Reshaping a minibinder against DNA recombination-mediator protein A

The target was DNA recombination-mediator protein A from Actinomycetes, possibly a single domain of it: MPRIAISGHRGLPEDTSRLIDGAIRALLAARASDVVGISCLADGADQLFARAVVDNGGALEVVVPADDYRDGLPAEVREEYDALLARAVRVHRLDFADSTSAAHMAAGHLMLDHADELWAVWDGLPARGYGGTADVVAAARDRGLPVRVIWPAGARRD

The starting design was a 63-residue minibinder: QPIVLTPEAFRRLVREYPEAALRFAAHFLFQPGGTALFDPEESDFEDPEDREELRRILAEVRR

Computed backbone of the complex, before any changes:
Amino acid sequence: MPRIAISGHRGLPEDTSRLIDGAIRALLAARASDVVGISCLADGADQLFARAVVDNGGALEVVVPADDYRDGLPAEVREEYDALLARAVRVHRLDFADSTSAAHMAAGHLMLDHADELWAVWDGLPARGYGGTADVVAAARDRGLPVRVIWPAGARRD
Amino acid sequence: QPIVLTPEAFRRLVREYPEAALRFAAHFLFQPGGTALFDPEESDFEDPEDREELRRILAEVRR
């Protein structure tokens, strides 16, 4: 089964989230076989992708970058985080206490080590800080992994 | 009044009408389990003919 890692923008506007959700679900439905989705379950792209994988009959693997990662997520996404984590067939826990940029980038590398391809919910612009979507995309390309950029017409980062 | 697509019907939409599926994906609201809802009365289309095109396509894939 194809193994797909997700990276992408967090805190997406509602309109953009709807566009991204529809695009992800159409792309998953177009595939001939079920997939293994690999996600850190951040708000935004990560949770949209993870939920779509589960709804499409795929398997979910979760990466937890740091011990306090869940506590750093917006309160409104923690219930979905817990529900998706409970559905995971495999959980990769990194040995970081704090959810720093270094922990997030290490999680990105771990996902790429387990993936056949990267899907990136990404506006194509440089990262606003270390460990953002652009950095994970660059890491995937350096490894020779295929990257699919998902940014439908009308999508906005903010 | 919303048009309801089972996961199987949505998969058929994607396979038989791949360009339409991607173009119109934002007009669907997805329920848990993958059921897709389309409400032609509450969806905004830049081109009004797109609403009728999508309605026709959905009738085909729901058979």

The site lay along a target helix running through Arg18, Leu19, Asp21, Gly22, Ala23, Arg25, Ala26, Leu27, Ala29 and Ala30. It also took in the loop residues Arg31 and Ala32, and Asp55 and Asn56 on another helix. All structures and binding effects described here came from computation, not experiment. Each step mutated the best design so far, called the reference, and was compared with it. The starting design, which could not be placed on the target with confidence, was the first reference.

Step 1 combined p.Phe30Glu, in the binder's second strand, with p.Gly33Arg, in the following loop. Neither original residue had contacts that could be trusted. Predicted affinity fell. The variant had no reliable pose either, so the interface offered no explanation, and the pair was dropped.

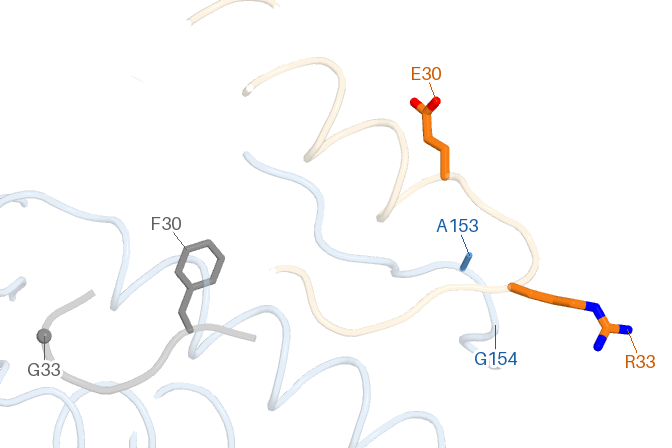
The p.Phe30Glu and p.Gly33Arg mutations near target Ala153 and Gly154, with old side chains in gray, new ones in orange and target residues in blue. Each close-up shows one of several predicted models, with close polar atoms joined by dashes; a bond that most other predictions lack is treated as absent in the text.

Step 2 made p.Phe10Tyr and p.Arg11Ala in the binder's first helix, again at positions with no established partners. This variant was predicted to bind worse. Its placement stayed uncertain, leaving no way to tell whether the added hydroxyl or the lost charge mattered.

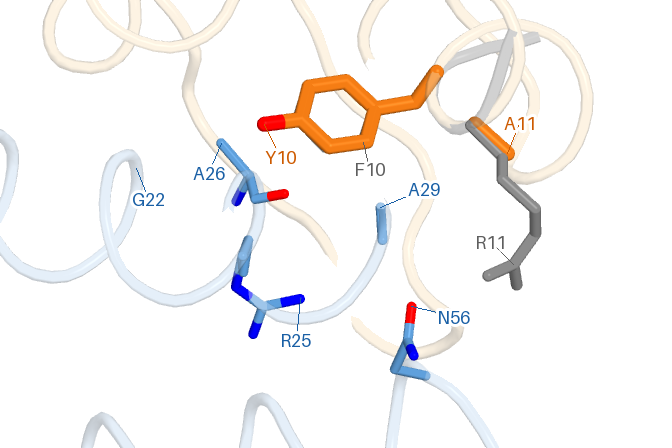
Positions of p.Phe10Tyr and p.Arg11Ala, with target Gly22, Arg25, Ala26, Ala29 and Asn56.

Step 3 tried p.Val14Met alone, further along that helix, where the valine had no dependable contacts. Predicted affinity rose sharply, and the variant became the reference. A confident pose emerged, with binder Met14 lying against target Ala26, Leu27 and Ala30, a nonpolar patch well suited to its flexible, greasy side chain. Methionine also fits a helix better than branched valine does, which may have helped.

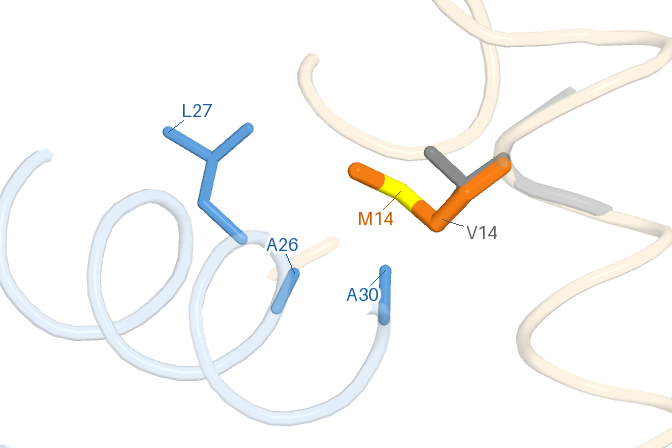
A close view of p.Val14Met beside target Ala26, Leu27 and Ala30.

Step 4 introduced p.Ala25Ser in the binder's second helix, where the alanine rested on target Gly22. The result was expected to be a much weaker binder and was discarded. The design no longer settled into a clear pose. Glycine has no side chain, so a neighboring helix can approach very closely, and a hydroxyl in that tight space would probably lose its water without finding a good hydrogen-bond partner.

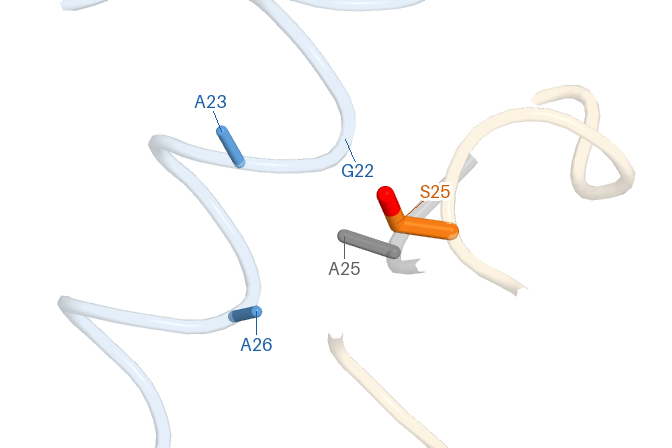
The p.Ala25Ser mutation, shown with target Gly22, Ala23 and Ala26.

Step 5 paired p.Ala25Ser with p.Ala26Glu. In the reference, these adjacent binder alanines touched target Gly22 and Arg18, respectively. Again predicted affinity fell steeply, and no trustworthy pose remained. A glutamate might in principle pair with Arg18, but it did not rescue this design. Since the serine alone had been so costly, little could be learned about the glutamate itself.

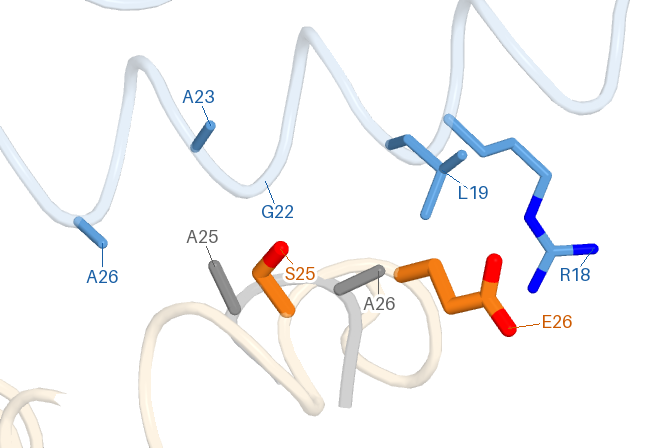
Both p.Ala25Ser and p.Ala26Glu, with target Arg18, Leu19, Gly22, Ala23 and Ala26.

Step 6 brought together p.Phe10Met, p.Arg11Glu and p.Leu22Val. Binder Phe10 had covered target Ala26, Ala29 and Ala30, Arg11 had leaned on Ala30, and Leu22, in the second helix, had met Ala23 and Leu27. The combination was predicted to bind far worse. It could not be positioned reliably. Removing a ring and shortening the leucine plausibly left the nonpolar patch poorly covered, though the charge reversal could also have contributed.

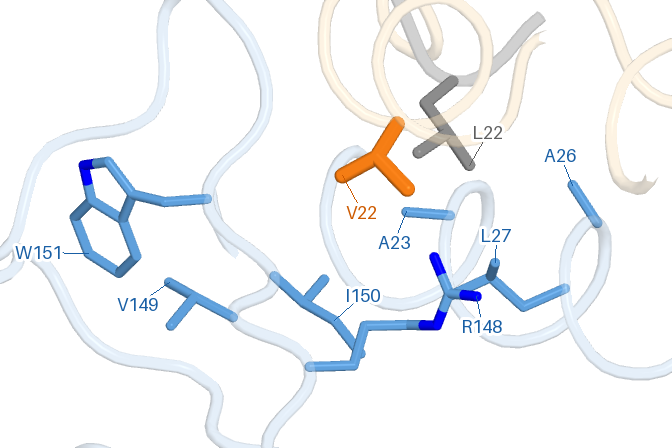
A view of p.Leu22Val with target Ala23, Ala26 and Leu27 and the stretch from Arg148 to Trp151.

Step 7 made p.Met14Ala, p.Gln31Leu and p.Asp47Asn. Binder Met14 had been sitting on target Ala26, Leu27 and Ala30, while Gln31, in the second strand, and Asp47, in a loop, had no persistent target contacts. This design was expected to be a much stronger binder, and all three mutations went into the new reference.

The binder shifted on the target. Its Ala14 now met target Ala29 and Ala30, Leu31 brushed Asp55, and Asn47 stayed out of the interface. Binder Phe10 gained contact with target Arg25, Arg11 moved from Ala30 to Ala29, and Arg15 formed a hydrogen bond to the backbone of Ala29, while binder Phe30 left target Ala26 and Ala29. The smaller residue at position 14 may have let the helices settle closer together. Alanine and methionine are both nonpolar and good helix formers, which could explain why designs with either fared better than the one with valine. Still, no single mutation could be credited.

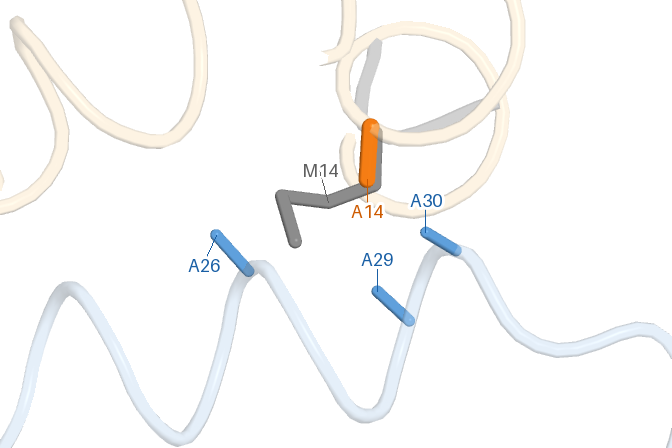
The p.Met14Ala mutation opposite target Ala26, Ala29 and Ala30.

Step 8 combined p.Ala26Trp with p.Arg55Leu. In the shifted pose, binder Ala26 touched target Leu19, whereas binder Arg55, in the third helix, had no lasting contact with the target. Predicted affinity rose, and both mutations were carried forward. Trp26 lay against target Arg18 and Leu19, and its backbone made a hydrogen bond to Arg18. A broad indole ring can cover both a leucine and the hydrocarbon stem of an arginine, which made it the likelier contributor. Binder Leu55 remained out of contact, but an indirect effect could not be excluded.

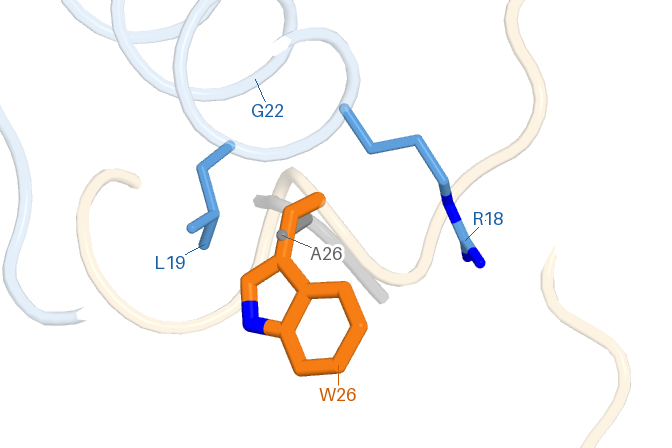
A close view of p.Ala26Trp with target Arg18, Leu19 and Gly22.

Step 9 tested p.Leu31His, at a binder residue that only grazed target Asp55. The variant was predicted to bind much worse and was not kept. It lost its well-defined pose, an effect that so light a contact did not explain. Perhaps leucine helped support the binder's own strand in a way that a polar ring could not.

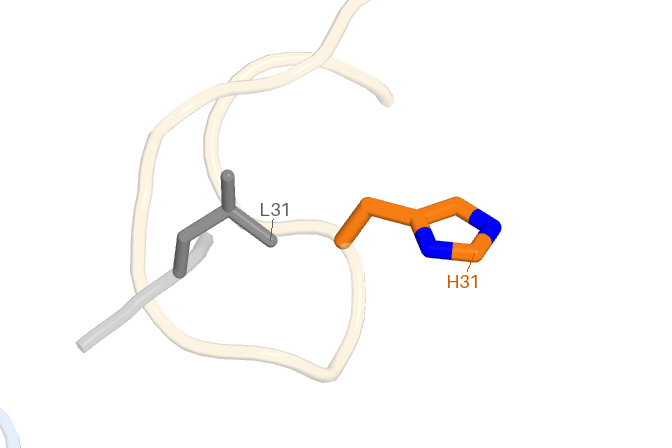
The p.Leu31His mutation, with no target residue close enough to be drawn.

Step 10 introduced p.Ala21Ile in the second helix and p.Gly34Lys in the third strand. Binder Ala21 had lightly touched target Ala26, and Gly34 had skimmed Arg25 and Asp55. Predicted affinity fell a long way. The binder adopted a different pose, with Ile21 against target Ala23 and Ala26 and Lys34 hydrogen bonded to Asn56. Either larger side chain may have pushed it out of its earlier arrangement, so the new contacts probably came at the expense of a better overall fit.

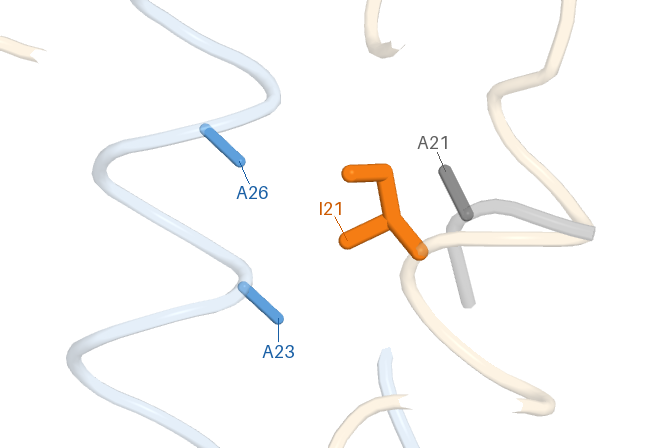
The p.Ala21Ile mutation next to target Ala23 and Ala26.

Step 11 made p.Phe10Trp and p.Ala21Leu. The binder's phenylalanine had spanned target Arg25, Ala26 and Ala29, and its alanine had just reached Ala26. A far weaker binder was expected from this pair. No convincing pose was found. Both mutations added bulk around target Ala26, so crowding was a reasonable guess, though it could not be pinned on either one.

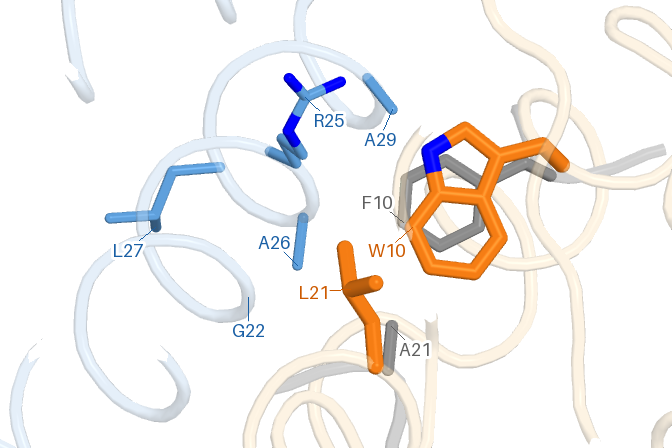
Positions of p.Phe10Trp and p.Ala21Leu, with target Gly22, Arg25, Ala26, Leu27 and Ala29.

Step 12 combined p.Leu22Tyr, p.His27Glu and p.Leu31Tyr. Binder Leu22 had nestled against target Ala23, Ala26 and Leu27, while His27, in the second helix, and Leu31 had made glancing contact with Arg18 and Asp55, respectively. The design was predicted to bind far worse. Its position on the target became uncertain. A long, rigid tyrosine may have fitted poorly where Leu22 had been, but position 31 had already proved sensitive, and the glutamate's part was unknown.

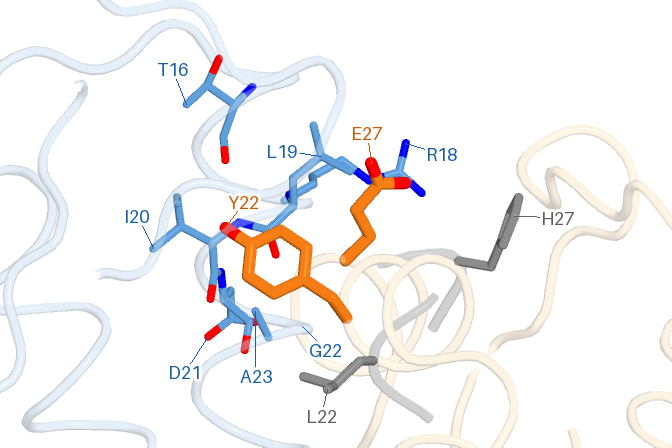
A view of p.Leu22Tyr and p.His27Glu along the target from Thr16 to Ala23, including Arg18 and Leu19.

Step 13 changed only one residue, with p.Phe10Leu replacing the ring that lay over target Arg25, Ala26 and Ala29. Predicted affinity dropped sharply. The binder could no longer be placed with confidence. Because leucine is also hydrophobic, the result suggested that shape mattered here: a flat phenyl ring can spread across small alanines and an arginine stem in a way that a shorter, branched side chain cannot.

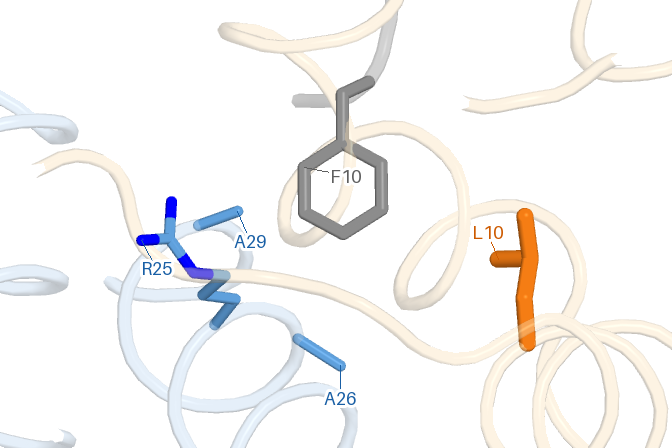
The p.Phe10Leu mutation over target Arg25, Ala26 and Ala29.

Step 14 made p.Arg15Lys, p.Phe30His and p.Gly34Met. Binder Arg15, in the first helix, had hydrogen bonded to the backbone of target Ala29 and Arg31 and rested on Ala30. Binder Phe30 had lain against target Arg25, and Gly34 had faintly touched Arg25 and Asp55. This variant was expected to be a much weaker binder. It had no dependable pose. Lysine keeps the charge but lacks arginine's broad guanidinium group, which can bridge backbone carbonyls at the end of a helix. The more polar ring at position 30 or the added bulk at 34 could equally have been responsible.

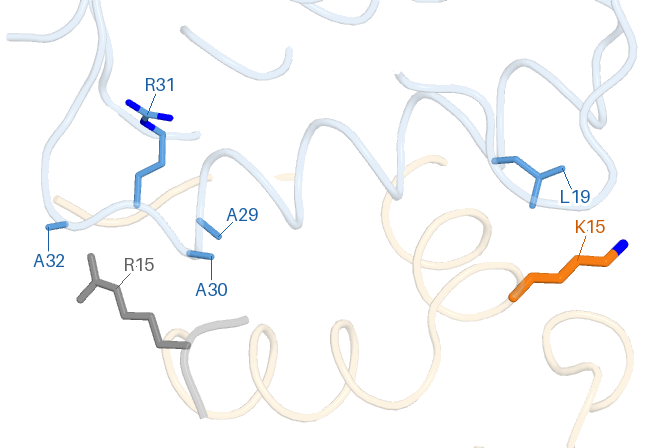
A close view of p.Arg15Lys with target Leu19, Ala29, Ala30, Arg31 and Ala32.

Step 15 paired p.Arg15Ser with p.Trp26Leu. The binder's arginine had held the target backbone at Ala29 and Arg31, and its tryptophan had covered Arg18 and Leu19. Predicted affinity fell heavily, and a clear pose was lost. Serine is probably too short to reach that backbone, and leucine offers less surface than tryptophan, so the design may have loosened at both ends of the target helix at once.

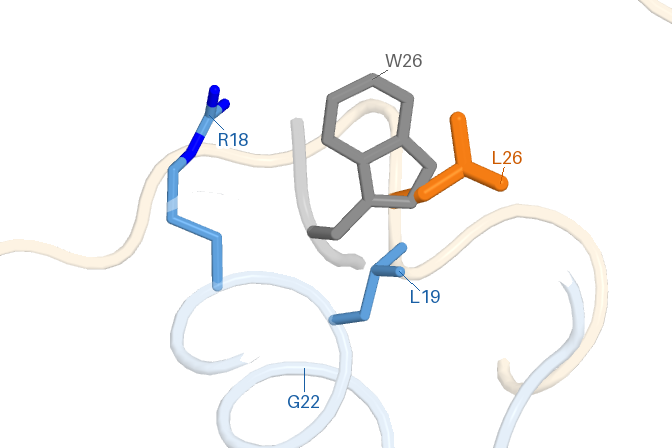
The p.Trp26Leu mutation beside target Arg18, Leu19 and Gly22.

Step 16 brought p.Arg11Leu, p.Leu22Met and p.Leu31Phe. Binder Arg11 had touched target Ala29, Leu22 had fitted against Ala23, Ala26 and Leu27, and Leu31 had brushed Asp55. The trio was predicted to bind much worse. Although every new residue was hydrophobic, no reliable pose survived. This fitted the idea that positions 22 and 31 needed a particular shape, though the loss of Arg11 confounded that reading.

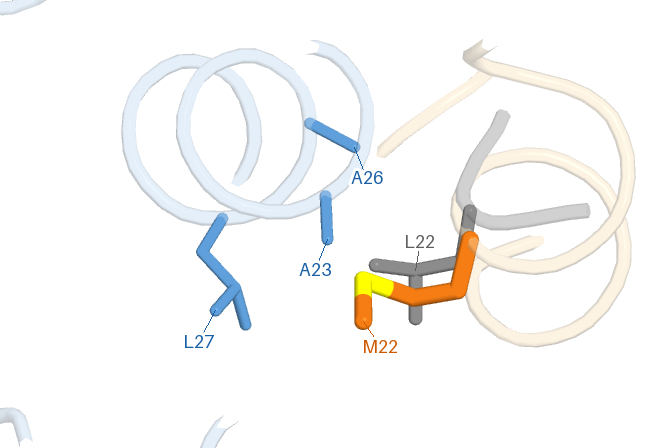
A view of p.Leu22Met with target Ala23, Ala26 and Leu27.

Step 17 combined p.Phe10Gln, p.Arg15Ile and p.Gly33Tyr. Binder Phe10 had covered target Arg25, Ala26 and Ala29, Arg15 had bonded to the backbone of Ala29 and Arg31, and the backbone of Gly33 had hydrogen bonded to Asp55. Predicted affinity was far lower. The resulting pose was too uncertain to interpret. Each mutation carried a plausible cost: glutamine is polar, isoleucine's side chain cannot donate hydrogen bonds, and tyrosine cannot adopt all the loop conformations open to glycine.

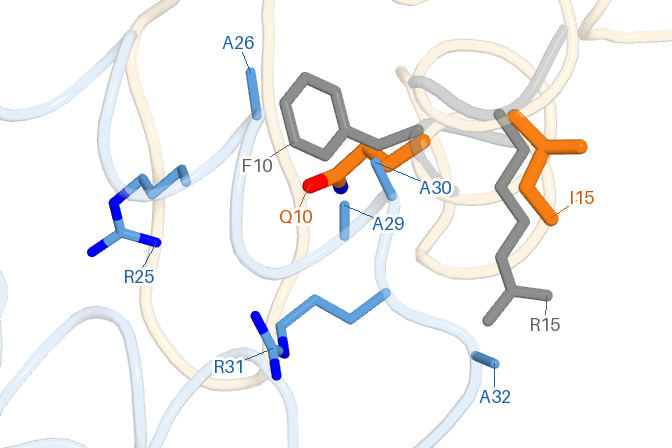
Both p.Phe10Gln and p.Arg15Ile, with target Arg25, Ala26 and Ala29 through Ala32.

Step 18 made p.Phe10Tyr and p.Arg15Met, again replacing the binder's ring over target Arg25, Ala26 and Ala29 and its link to the backbone of Ala29 and Arg31. The variant was expected to be a far weaker binder. It kept a pose, which showed what had gone. Tyr10 still met target Ala26 and Ala29 but not Arg25, and Met15 still touched Ala30 but made no hydrogen bonds. Binder Arg11 also lost target Ala29, and Trp26 no longer lay against Arg18. Similar size was apparently not enough, and the missing hydrogen bonds, the added hydroxyl or both seemed to loosen the wider interface.

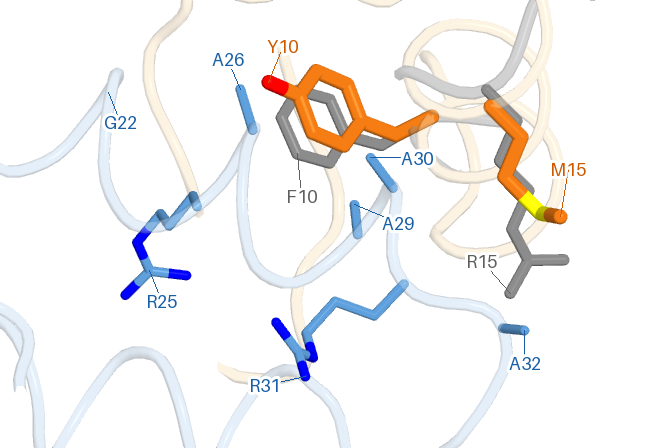
Positions of p.Phe10Tyr and p.Arg15Met, with target Gly22, Arg25, Ala26 and Ala29 through Ala32.

The best design overall was the reference from step 8, which carried p.Val14Ala, p.Ala26Trp, p.Gln31Leu, p.Asp47Asn and p.Arg55Leu. It had a confidently modelled interface and was predicted to bind far better than the start.

Its sequence was: QPIVLTPEAFRRLAREYPEAALRFAWHFLFLPGGTALFDPEESDFENPEDREELLRILAEVRR

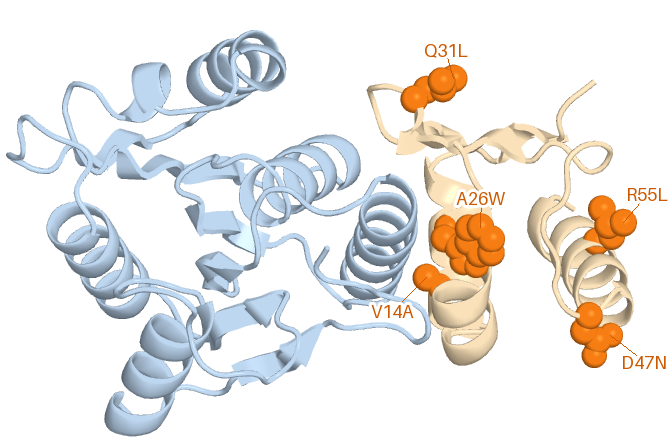
The whole final complex, with the target in pale blue, the binder in pale orange and side chains that differ from the start as orange spheres.

The predictions favored a close, mostly nonpolar fit along the target's alanine-rich helix. In the middle, that meant binder Phe10 across target Arg25, Ala26 and Ala29, a helix-friendly nonpolar residue at 14 (alanine in the best design) facing Ala26, Ala29 and Ala30, Leu22 against Ala23, Ala26 and Leu27, and a small Ala25 over Gly22. At one end they favored binder Trp26 on target Arg18 and Leu19, and at the other Arg15 bonding to the backbone of Ala29 and Arg31, with Arg11 alongside. Binder Phe30 on target Arg25 and the Gly33 backbone at Asp55 completed the modelled interface.

The clearest things to avoid, each predicted to be costly on its own, were serine at binder position 25, leucine at 10 and histidine at 31. The predictions also went against extra bulk at 21 or 34 and against replacing Arg15 or Leu22, although those mutations were only tried in combination with others.